A single phenylalanine sits among the charged and aliphatic side chains of a mostly helical site on Rpo11, a DNA-directed RNA polymerase subunit from a Thermoprotei archaeon. The binder is a nanobody, numbered sequentially along its chain. All structures here are predicted, and every outcome is computed from them rather than measured.

Target sequence, possibly a single domain: MVFEEVEVKVLERTPRTLELEIKGEGHTLCNLLVDFLNRHPDVEYASYTIEHPLIGVPRLFIKTKTQDPLKILFETLDELEEILSKLQEKAEEELAETA

Starting nanobody: QVQLQESGGGLVQAGGSLRLSCAASGNIDGILRTGWYRQAPGKEREFVAGIYRRGNINYADSVKGRFTISRDNAKNTVYLQMNSLKPEDTAVYYCAVLYLDLDRSPLPDYYWGQGTQVTVSS

In silico complex, binder last:
Amino acid sequence: MVFEEVEVKVLERTPRTLELEIKGEGHTLCNLLVDFLNRHPDVEYASYTIEHPLIGVPRLFIKTKTQDPLKILFETLDELEEILSKLQEKAEEELAETA
Amino acid sequence: QVQLQESGGGLVQAGGSLRLSCAASGNIDGILRTGWYRQAPGKEREFVAGIYRRGNINYADSVKGRFTISRDNAKNTVYLQMNSLKPEDTAVYYCAVLYLDLDRSPLPDYYWGQGTQVTVSS
Repeated sequence: MVFEEVEVKVLERTPRTLELEIKGEGHTLCNLLVDFLNRHPDVEYASYTIEHPLIGVPRLFIKTKTQDPLKILFETLDELEEILSKLQEKAEEELAETA
Repeated sequence: QVQLQESGGGLVQAGGSLRLSCAASGNIDGILRTGWYRQAPGKEREFVAGIYRRGNINYADSVKGRFTISRDNAKNTVYLQMNSLKPEDTAVYYCAVLYLDLDRSPLPDYYWGQGTQVTVSS
């Protein structure tokens, strides 16, 4: 079995919209990312779709109110990384207390 | 849980200055991002300025060069210095934080202040 590299293709970009195709990425990360994006106060709408269920390639769409959607995407990814780091730290503390 | 307290709004002449404050108290370690937003009557709430936990700063184009966001970590307070104010800046200004409380949820959420009125007269 060969693991496929994550590949990103820009399908459309305007000052307020971004559409990407993300090959090699699964539903779990896309669902989480879309949830965080939709919580962002400057995000009007974010979604992902898989046009061909048998192919399984997600398409991510972001529309923003005022800011560059690519900038918001990178900021959201940085925050996700920080959240996961804090979660790891908390879990390690809890395991140390119960051991 | 975090509490936000906004202050510094008021009435000012065009060309004047105001300084808004957003003081955070309680469990502040969960703050990932602090931002200022504003809403004029009949308009949608819009982004003004934001400061991230790592120190990155963003401004809306309409305020760039006139407004300055800053943070005092010793006081847990984020400021918005508003210079060269215009009547178009008249709005209710809201402080918002993206906040993570791992004791309650593994997912962050946005917490909003009550808003402070800024009115710029000509």

Changes always refer to the binder, and each design is built on and compared with the best design so far. The starting nanobody cannot be placed reliably on the target, so its contacts are unknown.

What does Pro108Gly do in the binder's CDR3 loop?

Result: It is expected to hurt, and the placement stays uncertain. Glycine may loosen a loop that proline restrains.

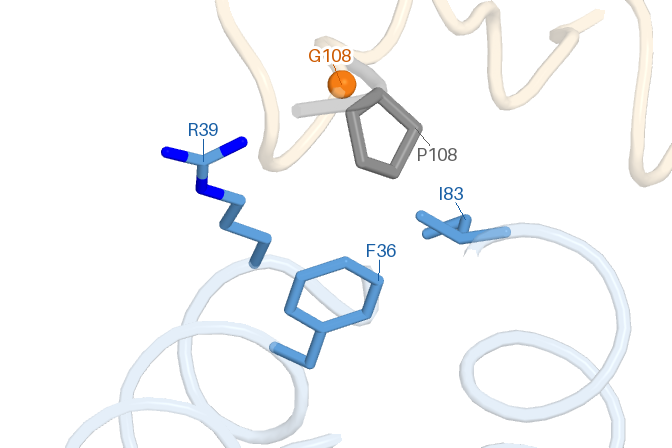
Pro108Gly near target Phe36, Arg39 and Ile83, with the old side chain gray, the new one orange and target residues blue. Only one of the repeated predictions is pictured each time, with dashes for its possible hydrogen bonds; the discussion ignores those that don't recur across predictions.

What about Pro108Tyr, which puts an aromatic ring at the same position?

Result: The ranking barely moves, and proline stays. No reliable pose shows why tyrosine is tolerated better than glycine.

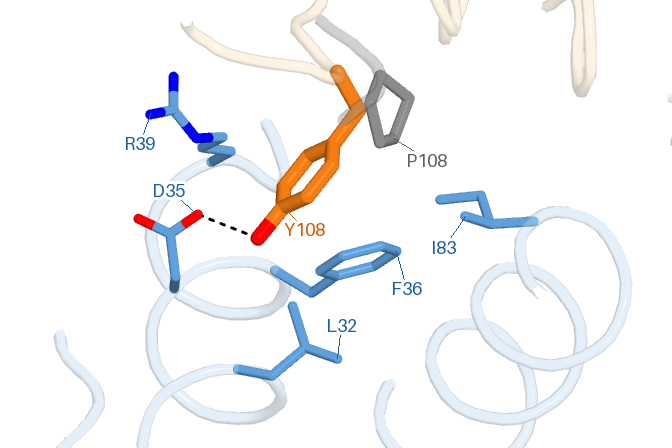
Pro108Tyr near target Phe36, Arg39 and Ile83.

How does Leu102Val + Tyr110Trp fare, shrinking one CDR3 side chain and enlarging another?

Result: The design ranks worse. Its placement is still unresolved, and the two effects cannot be separated.

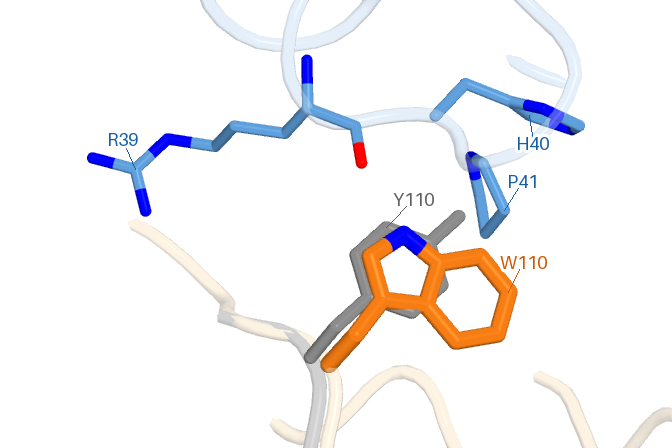
Tyr110Trp near target Arg39, His40 and Pro41.

What follows from Arg33Gly + Leu100Lys + Leu107Thr, which removes a CDR1 charge and makes CDR3 more polar?

Result: The predicted effect is negative. Losing two leucines may cost hydrophobic surface, but there is no dependable pose to check.

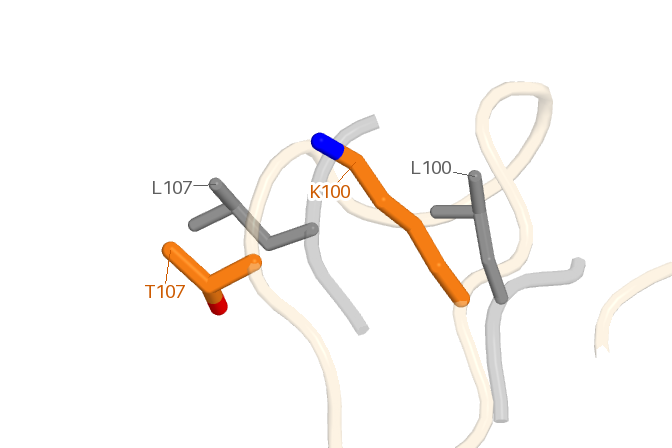
Leu107Thr and Leu100Lys, with the old binder laid onto the new pose and no target residue near enough to draw.

What does Leu107Lys do alone?

Result: The nanobody is less likely to bind, by the model. Contacts remain unknown, but this single change suggests that position 107 prefers a nonpolar side chain to a positive one.

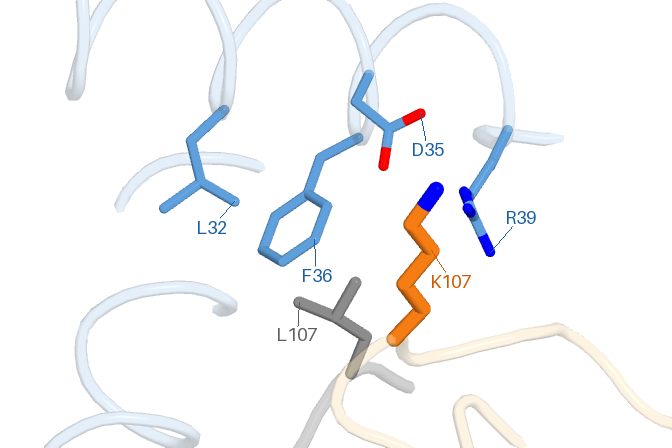
Leu107Lys near target Leu32, Asp35, Phe36 and Arg39.

How does Leu32Phe + Leu100Met compare, keeping these CDR1 and CDR3 positions hydrophobic?

Result: It ranks about the same and is not kept. A pose does emerge, with binder Phe32 against target Glu82, Ile83 and Lys86, and binder Met100 against target Ile83 and Leu87.

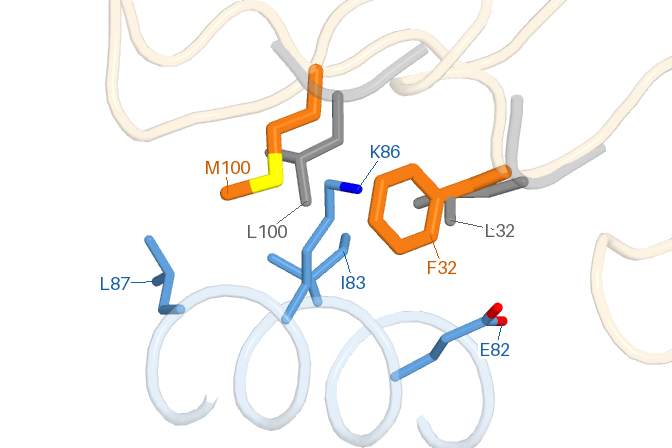
Leu32Phe and Leu100Met near target Glu82, Ile83, Lys86 and Leu87.

What happens with Asp29Arg + Tyr52His + Arg53Val, in CDR1 and CDR2? The old residues have no established contacts.

Result: The changes are expected to help, and they replace the start as the best design so far. Binder Arg29 forms a backbone hydrogen bond with target Lys86, His52 grazes target Asp78 and Glu79, and Val53 rests on target Glu82. Removing an aspartate may suit this acidic helix, and valine may fit the carbon portion of the glutamate, but no single change can be credited.

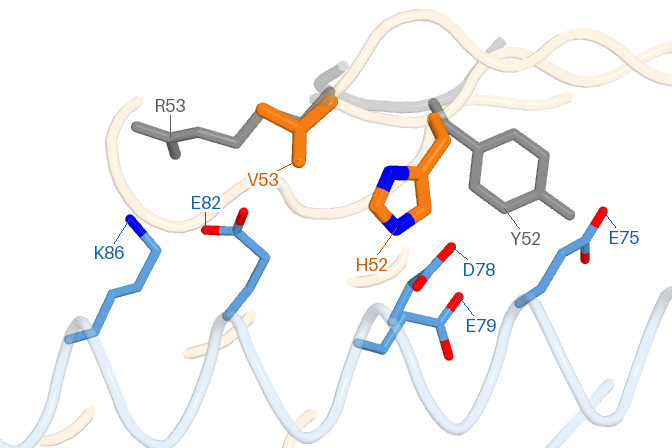
Tyr52His and Arg53Val near target Glu75, Asp78, Glu79, Glu82 and Lys86.

What is the effect of Leu98Arg + Leu102Asn in CDR3? Binder Leu98 lies against target Glu79, and Leu102 against target Lys86, Leu87 and Lys90.

Result: The design ranks far worse and can no longer be placed reliably. Arginine might seem a natural partner for glutamate, but the pair probably gives up useful nonpolar contact. Lysine stems, like leucine, offer a carbon surface to pack against.

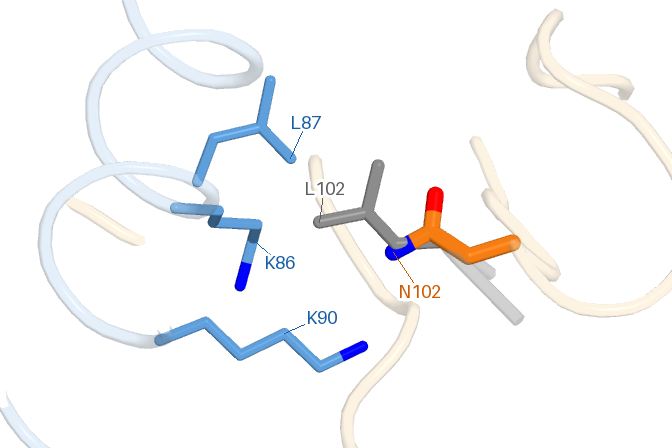
Leu102Asn near target Lys86, Leu87 and Lys90.

How about Leu102Val + Tyr110Met? Binder Leu102 covers that same patch, while Tyr110 rests on target Arg39, His40 and Pro41.

Result: The predicted effect is strongly negative, and the pose becomes uncertain. Both replacements are hydrophobic, so shape probably matters: valine has less reach, and methionine lacks a flat ring.

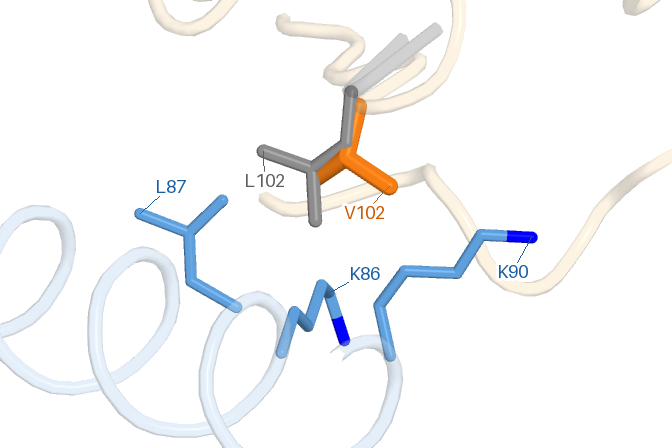
Leu102Val near target Lys86, Leu87 and Lys90.

What comes of Leu102Phe + Pro106Lys + Leu107Asp? Binder Leu102 meets the target's Leu87 patch, Pro106 only brushes target Ile83, and Leu107 leans on target Phe36.

Result: This combination is expected to hurt, and it leaves no trustworthy pose. Aspartate is a poor partner for a phenylalanine ring, though either of the other changes could contribute.

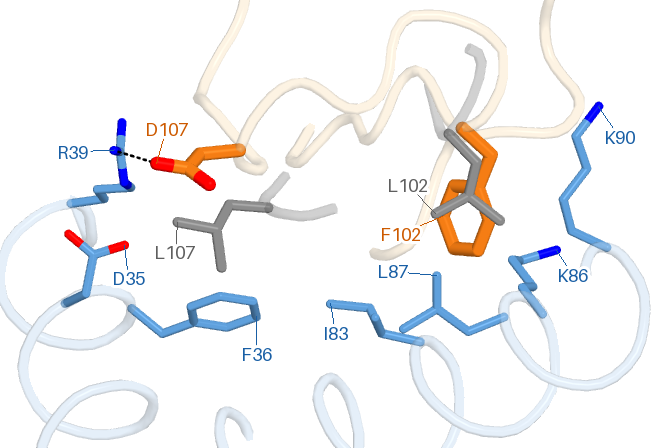
Leu102Phe and Leu107Asp near target Phe36, Arg39, Lys86, Leu87 and Lys90.

What does Arg33Lys + Leu107Ile do? Binder Arg33 forms salt bridges with target Glu75 and Glu79, and Leu107 touches target Phe36.

Result: The nanobody is more likely to bind, by the model, and both changes carry forward. Binder Lys33 keeps both bridges and also packs against those glutamates, while Ile107 reaches target Arg39 as well as Phe36. Closer fit with unchanged chemistry may outweigh the contacts lost between binder Arg29, Val53 and Asn58 and target Lys86, Glu82 and Glu75, respectively.

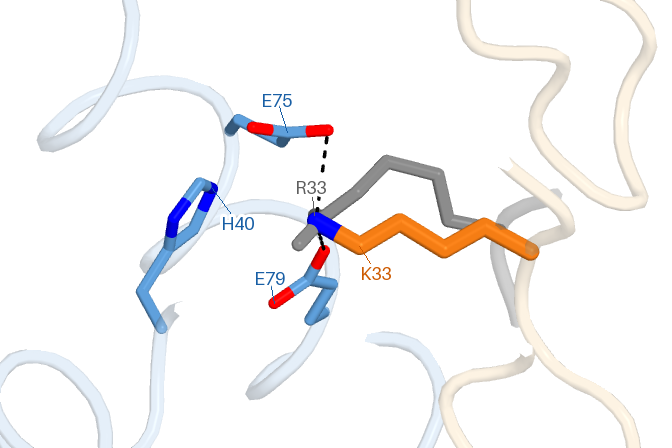
Arg33Lys near target His40, Glu75 and Glu79.

What about Ile107Met, where the binder's isoleucine touches target Phe36 and Arg39?

Result: The predicted effect is neutral, so isoleucine stays. Methionine keeps target Phe36 and trades Arg39 for target Leu32 and Asp35. Binder Arg29 regains its backbone bond, and His52 meets target Glu75. Position 107 seems to accept several nonpolar shapes.

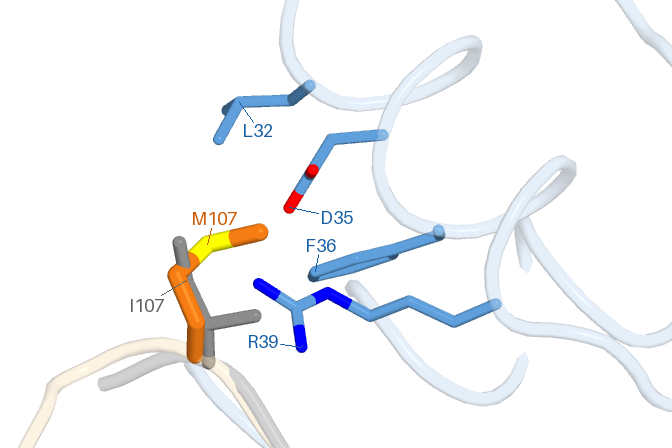
Ile107Met near target Leu32, Asp35, Phe36 and Arg39.

How does His52Ser + Leu100Ile fare? Binder His52 hardly reaches target Glu79, while Leu100 sits against target Ile83 and Lys86.

Result: It ranks better and becomes the best design so far. Binder Ser52 makes no consistent contact, and Ile100 touches only target Ile83. Elsewhere, binder Arg29 recovers its backbone bond to target Lys86, and binder Leu32 and Val53 settle onto target Glu82, which loses its salt bridge with binder Arg54. The benefit may be indirect, arising from how the neighbors sit.

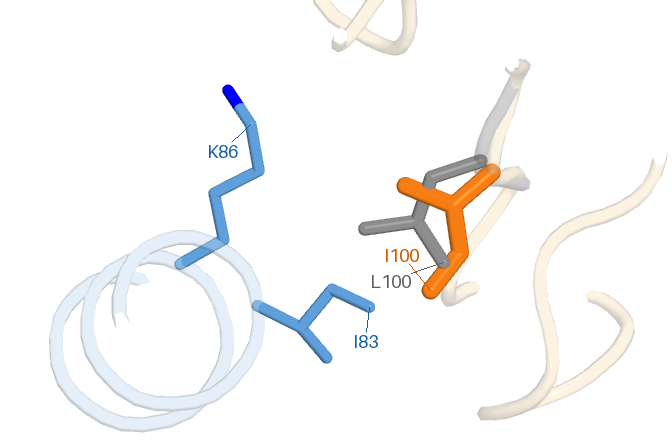
Leu100Ile near target Ile83 and Lys86.

What follows from Leu32Ile + Val53Leu + Asp109Tyr, one change in each CDR? Binder Leu32 contacts target Glu82, Ile83 and Lys86, Val53 contacts target Glu82, and Asp109 forms a salt bridge with target Arg39.

Result: Binding is less likely, by the model. Binder Ile32 trades target Lys86 for Glu79, Leu53 stays on target Glu82, and Arg54 moves its bridge from target Asp78 to Glu82. Binder Tyr109 finds no lasting partner, making the lost charge pair a plausible, though not isolated, cause.

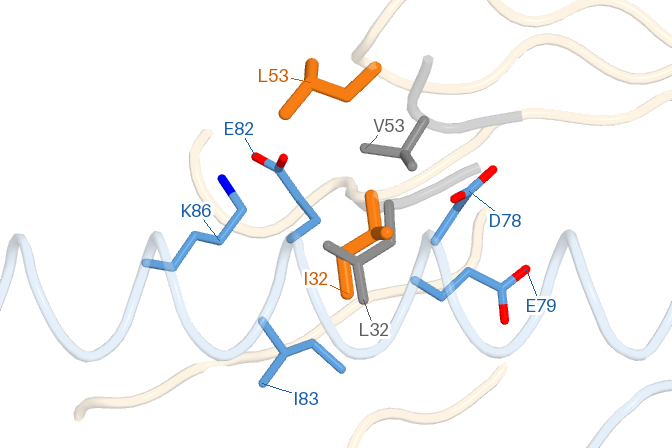
Leu32Ile and Val53Leu near target Asp78, Glu79, Glu82, Ile83 and Lys86.

What happens with Ile100Phe + Tyr110Phe? Binder Ile100 lies on target Ile83, and Tyr110 on target Arg39, His40 and Pro41.

Result: The pair is expected to hurt badly, and no reliable pose remains. A rigid ring may crowd position 100, or the tyrosine's hydroxyl may matter. The contacts do not settle which.

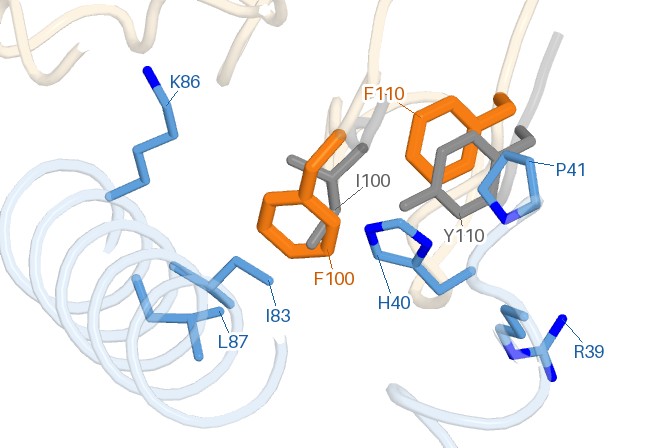
Tyr110Phe and Ile100Phe near target Arg39, His40, Pro41 and Ile83.

How does Leu32Ile + Lys33Leu + Leu102Thr compare? Binder Leu32 touches target Glu82, Ile83 and Lys86. Binder Lys33 bridges target Glu75 and Glu79 and hydrogen-bonds to His40, while Leu102 covers target Lys86, Leu87 and Lys90.

Result: It ranks far worse. Binder Ile32 adds target Glu79 and Thr102 keeps the same neighbors, but Leu33 only packs against target Glu79, without the bridges or hydrogen bond. Binder Ile100 also loses target Ile83, and Arg54 switches from target Asp78 to Glu82. Removing a positive charge beside two glutamates probably accounts for part of the drop.

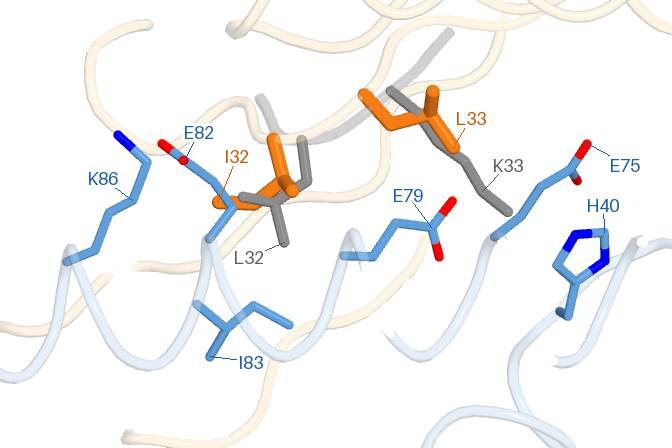
Leu32Ile and Lys33Leu near target His40, Glu75, Glu79, Glu82, Ile83 and Lys86.

What does Asn58Thr do in CDR2, where the asparagine hydrogen-bonds to and rests against target Lys71?

Result: The predicted effect is positive, and the change is kept. Threonine preserves both interactions. Binder Ser52 gains contact with target Glu75 and Val53 with target Glu79, while binder Leu32 leaves target Glu82 and Lys33 loses its bridge to target Glu75. The compact, branched side chain may seat CDR2 better, although the contacts alone do not explain the gain.

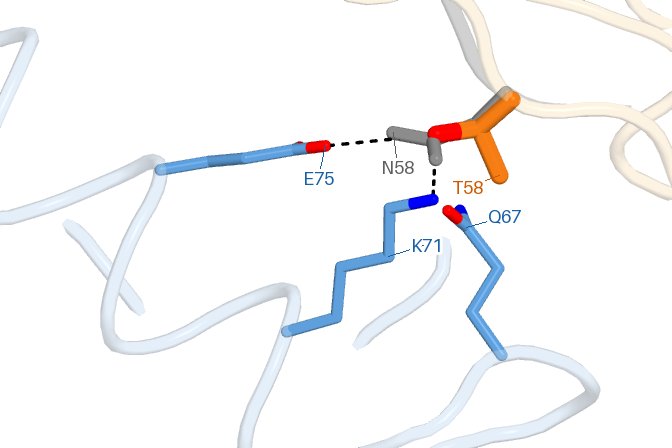
Asn58Thr near target Gln67, Lys71 and Glu75.

That design is the best overall, carrying Asp29Arg + Arg33Lys + Tyr52Ser + Arg53Val + Asn58Thr + Leu100Ile + Leu107Ile. It ranks far better than the start, with a moderately confident predicted interface.

Final nanobody: QVQLQESGGGLVQAGGSLRLSCAASGNIRGILKTGWYRQAPGKEREFVAGISVRGNITYADSVKGRFTISRDNAKNTVYLQMNSLKPEDTAVYYCAVLYIDLDRSPIPDYYWGQGTQVTVSS

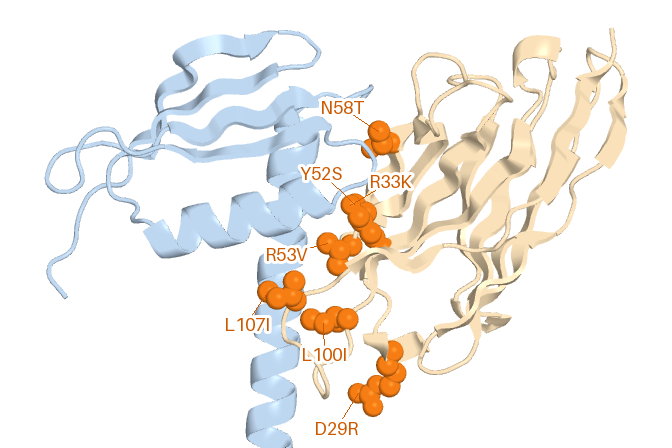
The final complex, with the target pale blue, the binder pale orange and side chains that differ from the start as orange spheres.

The predictions favor aliphatic side chains on the target's nonpolar patches: binder Leu32 and Ile100 on target Ile83, Leu102 at target Leu87 between two lysines, and Ile107, or equally methionine, on target Phe36. Binder Pro108 touches both target Phe36 and Ile83. Binder Tyr110 covers target Arg39, His40 and Pro41, and framework Tyr37 and Trp112 also meet that proline.

Around this packing, they favor complementary charges: binder Lys33 with target Glu79, Arg54 with target Asp78 and Glu81, Asp103 with target Lys90, and Asp109 with target Arg39. In CDR2, small side chains suit positions 52 and 53 along the acidic helix, and threonine at 58 suits target Lys71.

They disfavor glycine at binder position 108 and a charge at 107. Every design that replaces Leu98, Leu102, Asp109 or Tyr110, or removes the positive charge at 33, also ranks worse. Those changes always come with others, so the case for keeping each is suggestive rather than proven.